The target was the Nitrosopumilus output domain-containing protein, from Nitrosopumilus.

Target sequence: MSESYDEYRELVAVAVEHALLVMGKLEFHKIQSVLHERYGITTANSLDNPEYLKNILRDYFGNSYQDILDTIYQVIDDKKDVKVIKDFLYVMGT

Starting minibinder sequence: NARSEIKYHLVRELVALYKELDYVEAEEEEEEEEGGEGGEELEAMERALEGAIAIVQAMLKALQ

Every structure and binding effect described here was predicted by computation, and none was measured.

## Candidate 1

We begin with the binder substitutions Y8->N/E25->D, which sent computed binding sharply down. In the binder's first helix, Y8 had rested against target L11 and V14, while E25 formed a salt bridge with target K25. The candidate could not be placed reliably, so the loss of an aromatic ring or of acidic reach remained only a possible explanation.

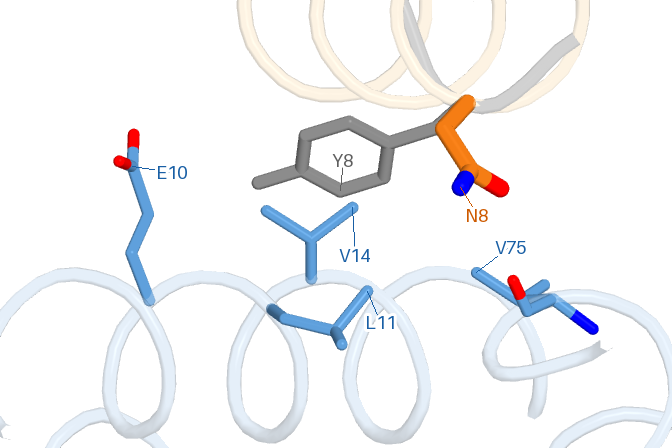
Y8->N is overlaid on the earlier pose near target L11 and V14, with the old side chain gray, the new one orange and target residues blue. Throughout, dashed lines are the polar contacts of just the one model drawn; a bond that most other predictions lack is treated as absent in the text.

## Candidate 2

S4->D/K7->W also ranked far worse than the incumbent, still the starting design. Binder S4 had hydrogen-bonded to target D77, and K7 had grazed target Q74. No dependable pose emerged, though an added acid and a lost positive charge plausibly suited the target's acidic D77 and D78 poorly.

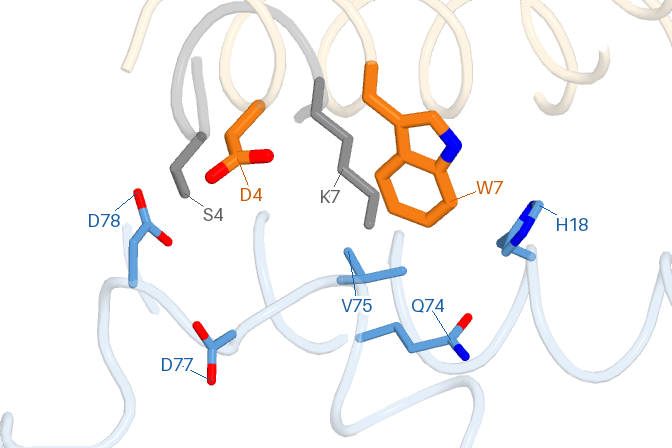
S4->D/K7->W is shown with target Q74, D77 and D78.

## Candidate 3

V11->Y/E25->M underperformed in silico. The binder's new tyrosine kept valine's contacts with target H18 and V75 and added a hydrogen bond to target Q74. Methionine, however, only brushed target K25. The lost salt bridge may have outweighed the new bond, or the ring may have been too bulky.

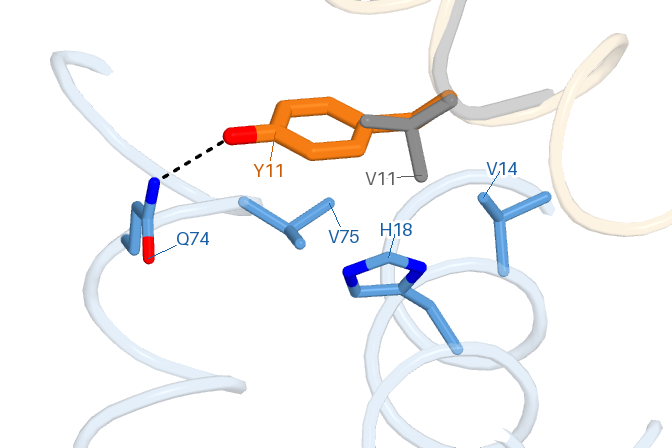
V11->Y is shown with target H18, Q74 and V75.

## Candidate 4

With R12->L/Y18->A, computed binding fell steeply. Binder R12 had lain against target E10 and V14, pairing its charge with E10, and binder Y18 had covered target L21. The resulting pose was uncertain, but leucine could not supply that charge, and alanine offered little nonpolar surface.

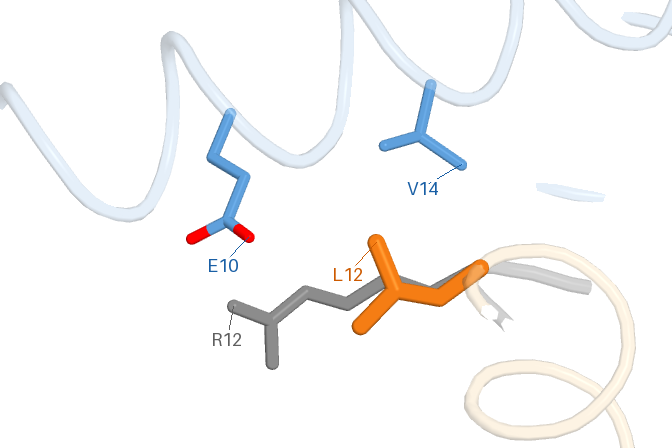
R12->L appears beside target E10 and V14.

## Candidate 5

N1->S/Y8->F outperformed the incumbent in silico and replaced it. At the binder's N-terminus, serine kept the backbone hydrogen bond to target D78 and added another to that residue. Phenylalanine retained target L11 and V14 and also met E10, perhaps settling better without the hydroxyl. Elsewhere, binder K7 gained a salt bridge to target D77, and binder V11 reached target V14. Neither substitution could be credited alone.

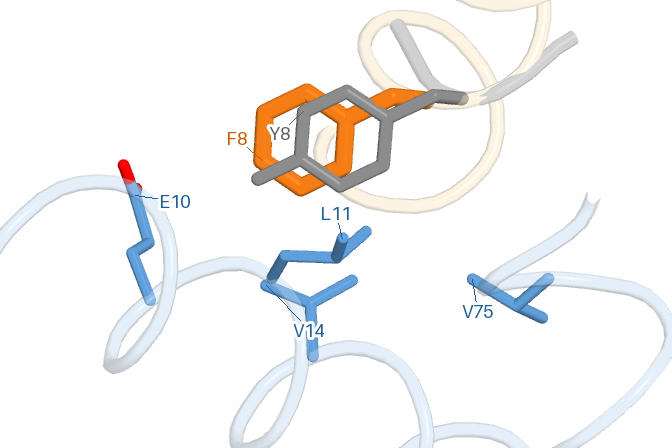
Y8->F is shown against target E10, L11 and V14.

## Candidate 6

I6->M/Y18->K/A48->E ranked far below the new incumbent. Binder positions 6 and 48, one in each helix, made no lasting target contact before or after. K18 still lay on target L21, but binder K7 lost a hydrogen bond to the backbone of target Q74. Lysine was probably a poorer cover for leucine than a ring, although effects on the binder's own fold were possible.

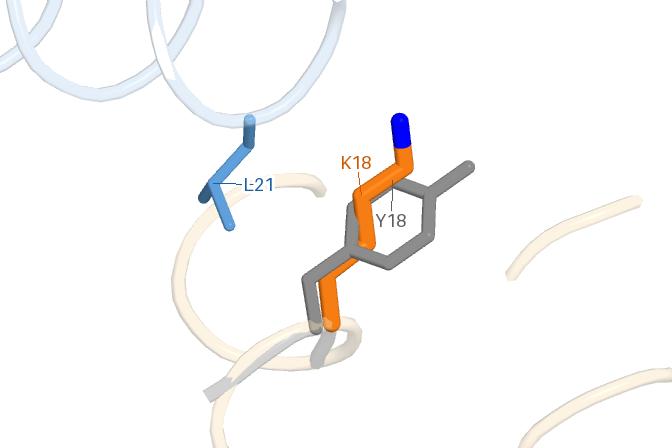
Y18->K appears next to target L21.

## Candidate 7

Computed binding went down with V11->A/Q64->R. Binder A11 stayed against target H18 and V75 but no longer reached V14. At the binder's C-terminus, arginine just skimmed target Q74, where glutamine had made no stable contact. Thinner packing may have mattered, but so may the arginine.

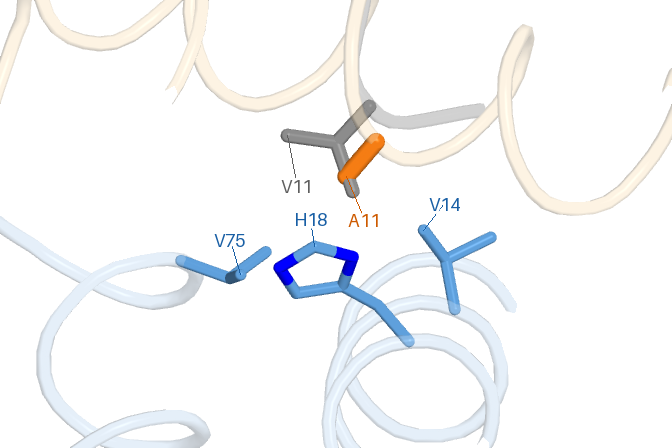
V11->A is shown with target V14, H18 and V75.

## Candidate 8

V11->A/Y18->K/E20->Q underperformed in silico by a wide margin. Here binder A11 retained only target V75, and position 20 stayed away from the target. Binder K18 lay on target L21 and hydrogen-bonded to its backbone, while binder Q64 gained a hydrogen bond to target Q74. Those bonds apparently could not compensate, and every candidate lacking Y18 had so far fared badly.

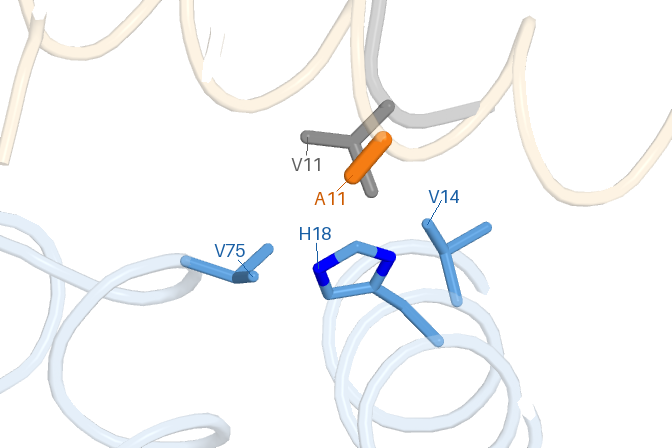
V11->A is drawn among target V14, H18 and V75.

## Candidate 9

Next came S1->Y/S4->N/F8->L, which ranked far worse. Both binder serines had hydrogen-bonded to target D78, and F8 had spanned target E10, L11 and V14. With no trustworthy pose, we could only suspect that larger residues fitted poorly beside D78, or that leucine covered less than the ring.

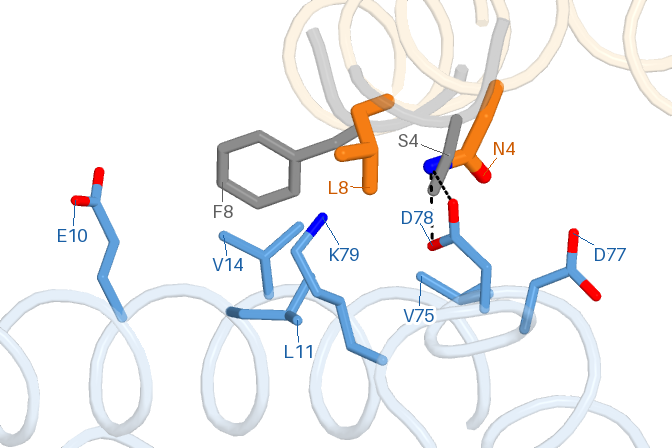
S4->N/F8->L is shown with target E10, L11, V14 and D78.

## Candidate 10

F8->Y/V11->F/R12->M produced a large drop in computed binding. All these binder positions had touched target V14, and the prediction no longer settled on a clear arrangement. Tyrosine at 8 had been tolerated in the starting design, so suspicion fell more on crowding at 11 or on removing R12's salt bridge to target E10.

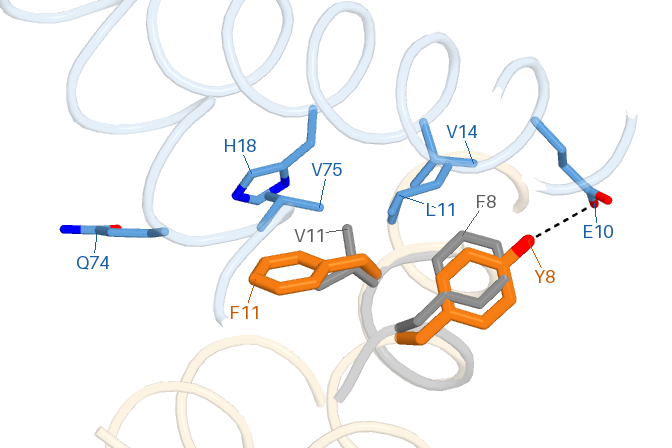
F8->Y/V11->F appears with target L11, V14, H18 and V75.

## Candidate 11

A2->E/V11->A/L14->F ranked better and became the incumbent. Binder L14 had hardly reached target H18, whereas phenylalanine pressed against H18, L21 and V22. Binder A11 again gave up target V14 while keeping H18 and V75, and position 2 had no persistent contact. Binder L60 and Q64 also settled against target H18 and Q74, respectively. The ring seemed the likeliest contributor, perhaps accommodated by the smaller alanine nearby, though it was never tested alone.

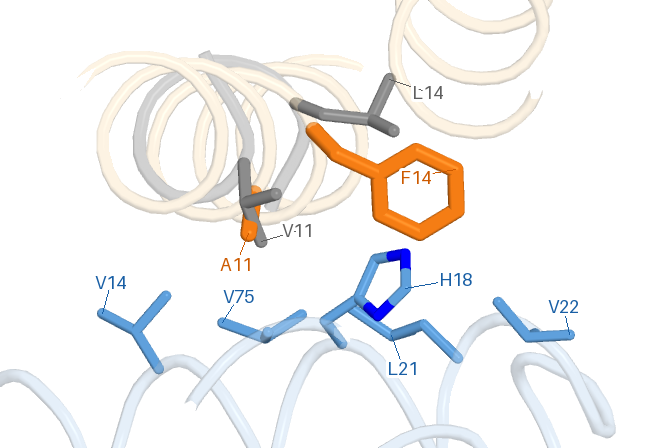
V11->A/L14->F is shown with target H18, L21, V22 and V75.

## Candidate 12

Q57->H/L60->P heavily underperformed that incumbent in silico. From the binder's second helix, Q57 had hydrogen-bonded to target H18 and L60 had leaned against it. The new pose was unreliable, but proline lacks the backbone amide hydrogen that a helix needs and may have distorted this segment.

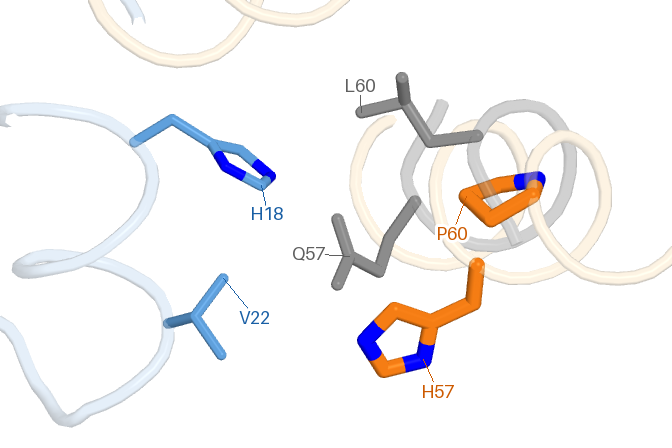
Q57->H/L60->P is overlaid on the earlier pose near target H18 and V22.

## Candidate 13

V15->A/K19->E left computed binding essentially unchanged, and the incumbent stayed. Binder V15 had contacted target E17, H18 and L21, while alanine merely grazed L21. Binder K19's salt bridge to target E17 vanished, as did binder L60's contact with target H18. The contacts did not explain why these losses cost so little.

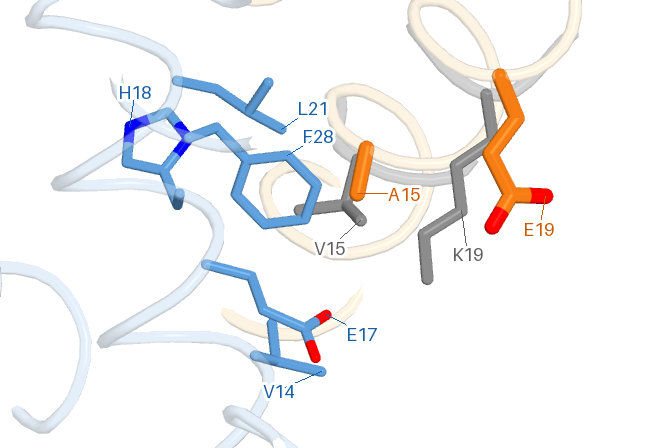
V15->A/K19->E is drawn with target E17, H18 and L21.

## Candidate 14

For F8->L/F14->A, the ranking was far worse. Binder L8 held on to target L11 but lost E10 and V14. Binder A14 left target L21 and V22 and scarcely met H18. Together, the losses suggested that broad aromatic coverage of this helix mattered.

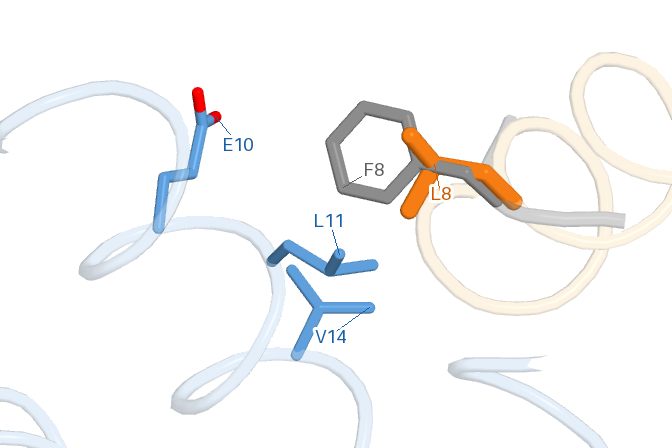
F8->L is shown beside target E10, L11 and V14.

## Candidate 15

E25->R/Q57->L/Q64->M drove computed binding far down. Binder R25 put a positive charge close to target K25, replacing a salt bridge with likely repulsion. Binder L57 lost the hydrogen bond to target H18 and made only glancing contact, and binder L60 slipped off H18 too. M64 preserved the packing against target Q74, making it a less obvious cause.

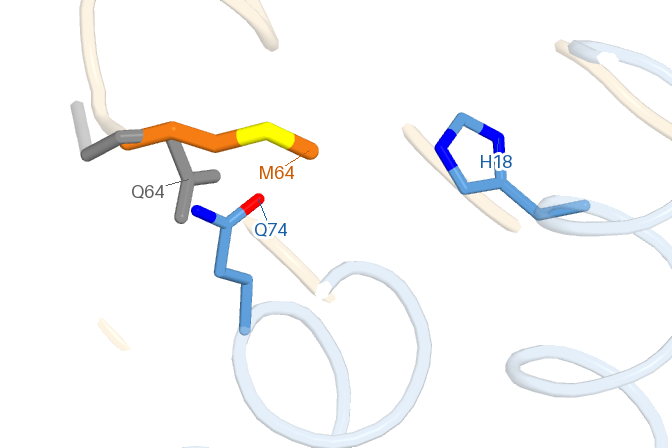
Q64->M appears with target H18 and Q74.

## Candidate 16

Q57->Y/Q64->N outperformed the incumbent in silico and was carried forward. Binder Y57 traded the hydrogen bond to target H18 for packing against H18 and V22. Binder N64 stayed against target Q74 and added a hydrogen bond to it, while binder L60 lost its H18 contact. Tyrosine may have supplied coverage that leucine had not, although the two substitutions were not separated.

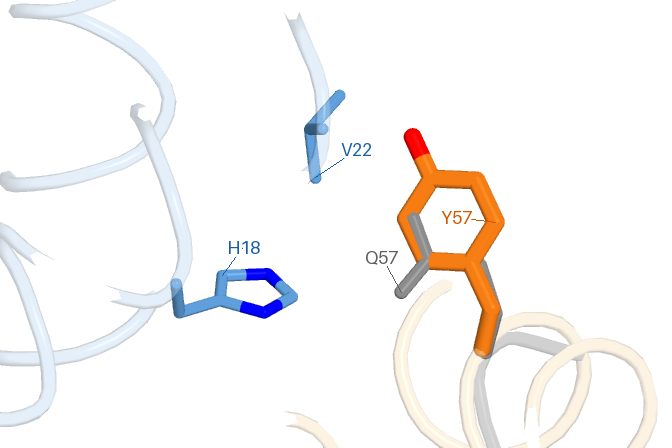
Q57->Y is shown against target H18 and V22.

## The resulting design

Candidate 16 was the overall best, ranking far better than the start, with a confidently predicted interface. It carried N1->S/A2->E/Y8->F/V11->A/L14->F/Q57->Y/Q64->N.

Final sequence: SERSEIKFHLAREFVALYKELDYVEAEEEEEEEEGGEGGEELEAMERALEGAIAIVYAMLKALN

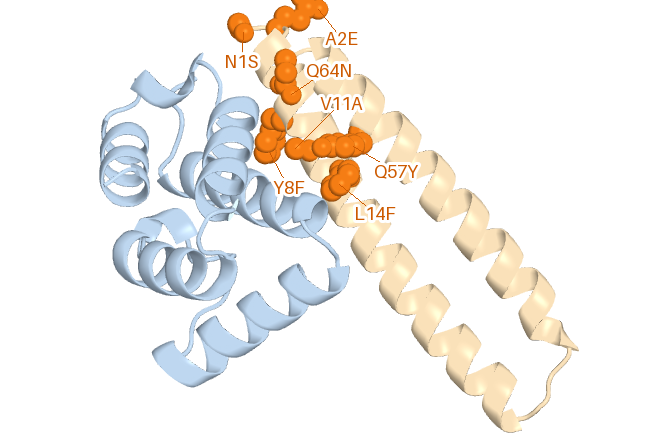
The whole final complex shows the target in pale blue, the binder in pale orange and side chains that differ from the start as orange spheres.

So what did this target want? The predictions favored aromatic coverage along one target helix: binder F8 on L11 and V14, F14 on H18, L21 and V22, Y18 on L21, and Y57 on H18 and V22. Binder position 11, facing target H18 and V75, was best kept small, with alanine succeeding only in the company of F14.

Around that core, they favored complementary charges, with binder R12 opposite target E10, K7 opposite D77, and acidic D22 and E25 opposite K25. Small polar residues suited the ends: serines at binder positions 1 and 4 for target D78, and asparagine at 64 for target Q74. Binder V15 and K19 appeared dispensable, at least when replaced together.

The predictions argued against losing the rings at binder positions 8, 14 or 18, adding bulk at 11, changing R12 or E25, placing like charges together, or putting proline in the second helix. Because every candidate combined substitutions, each of these position-by-position preferences remained an inference.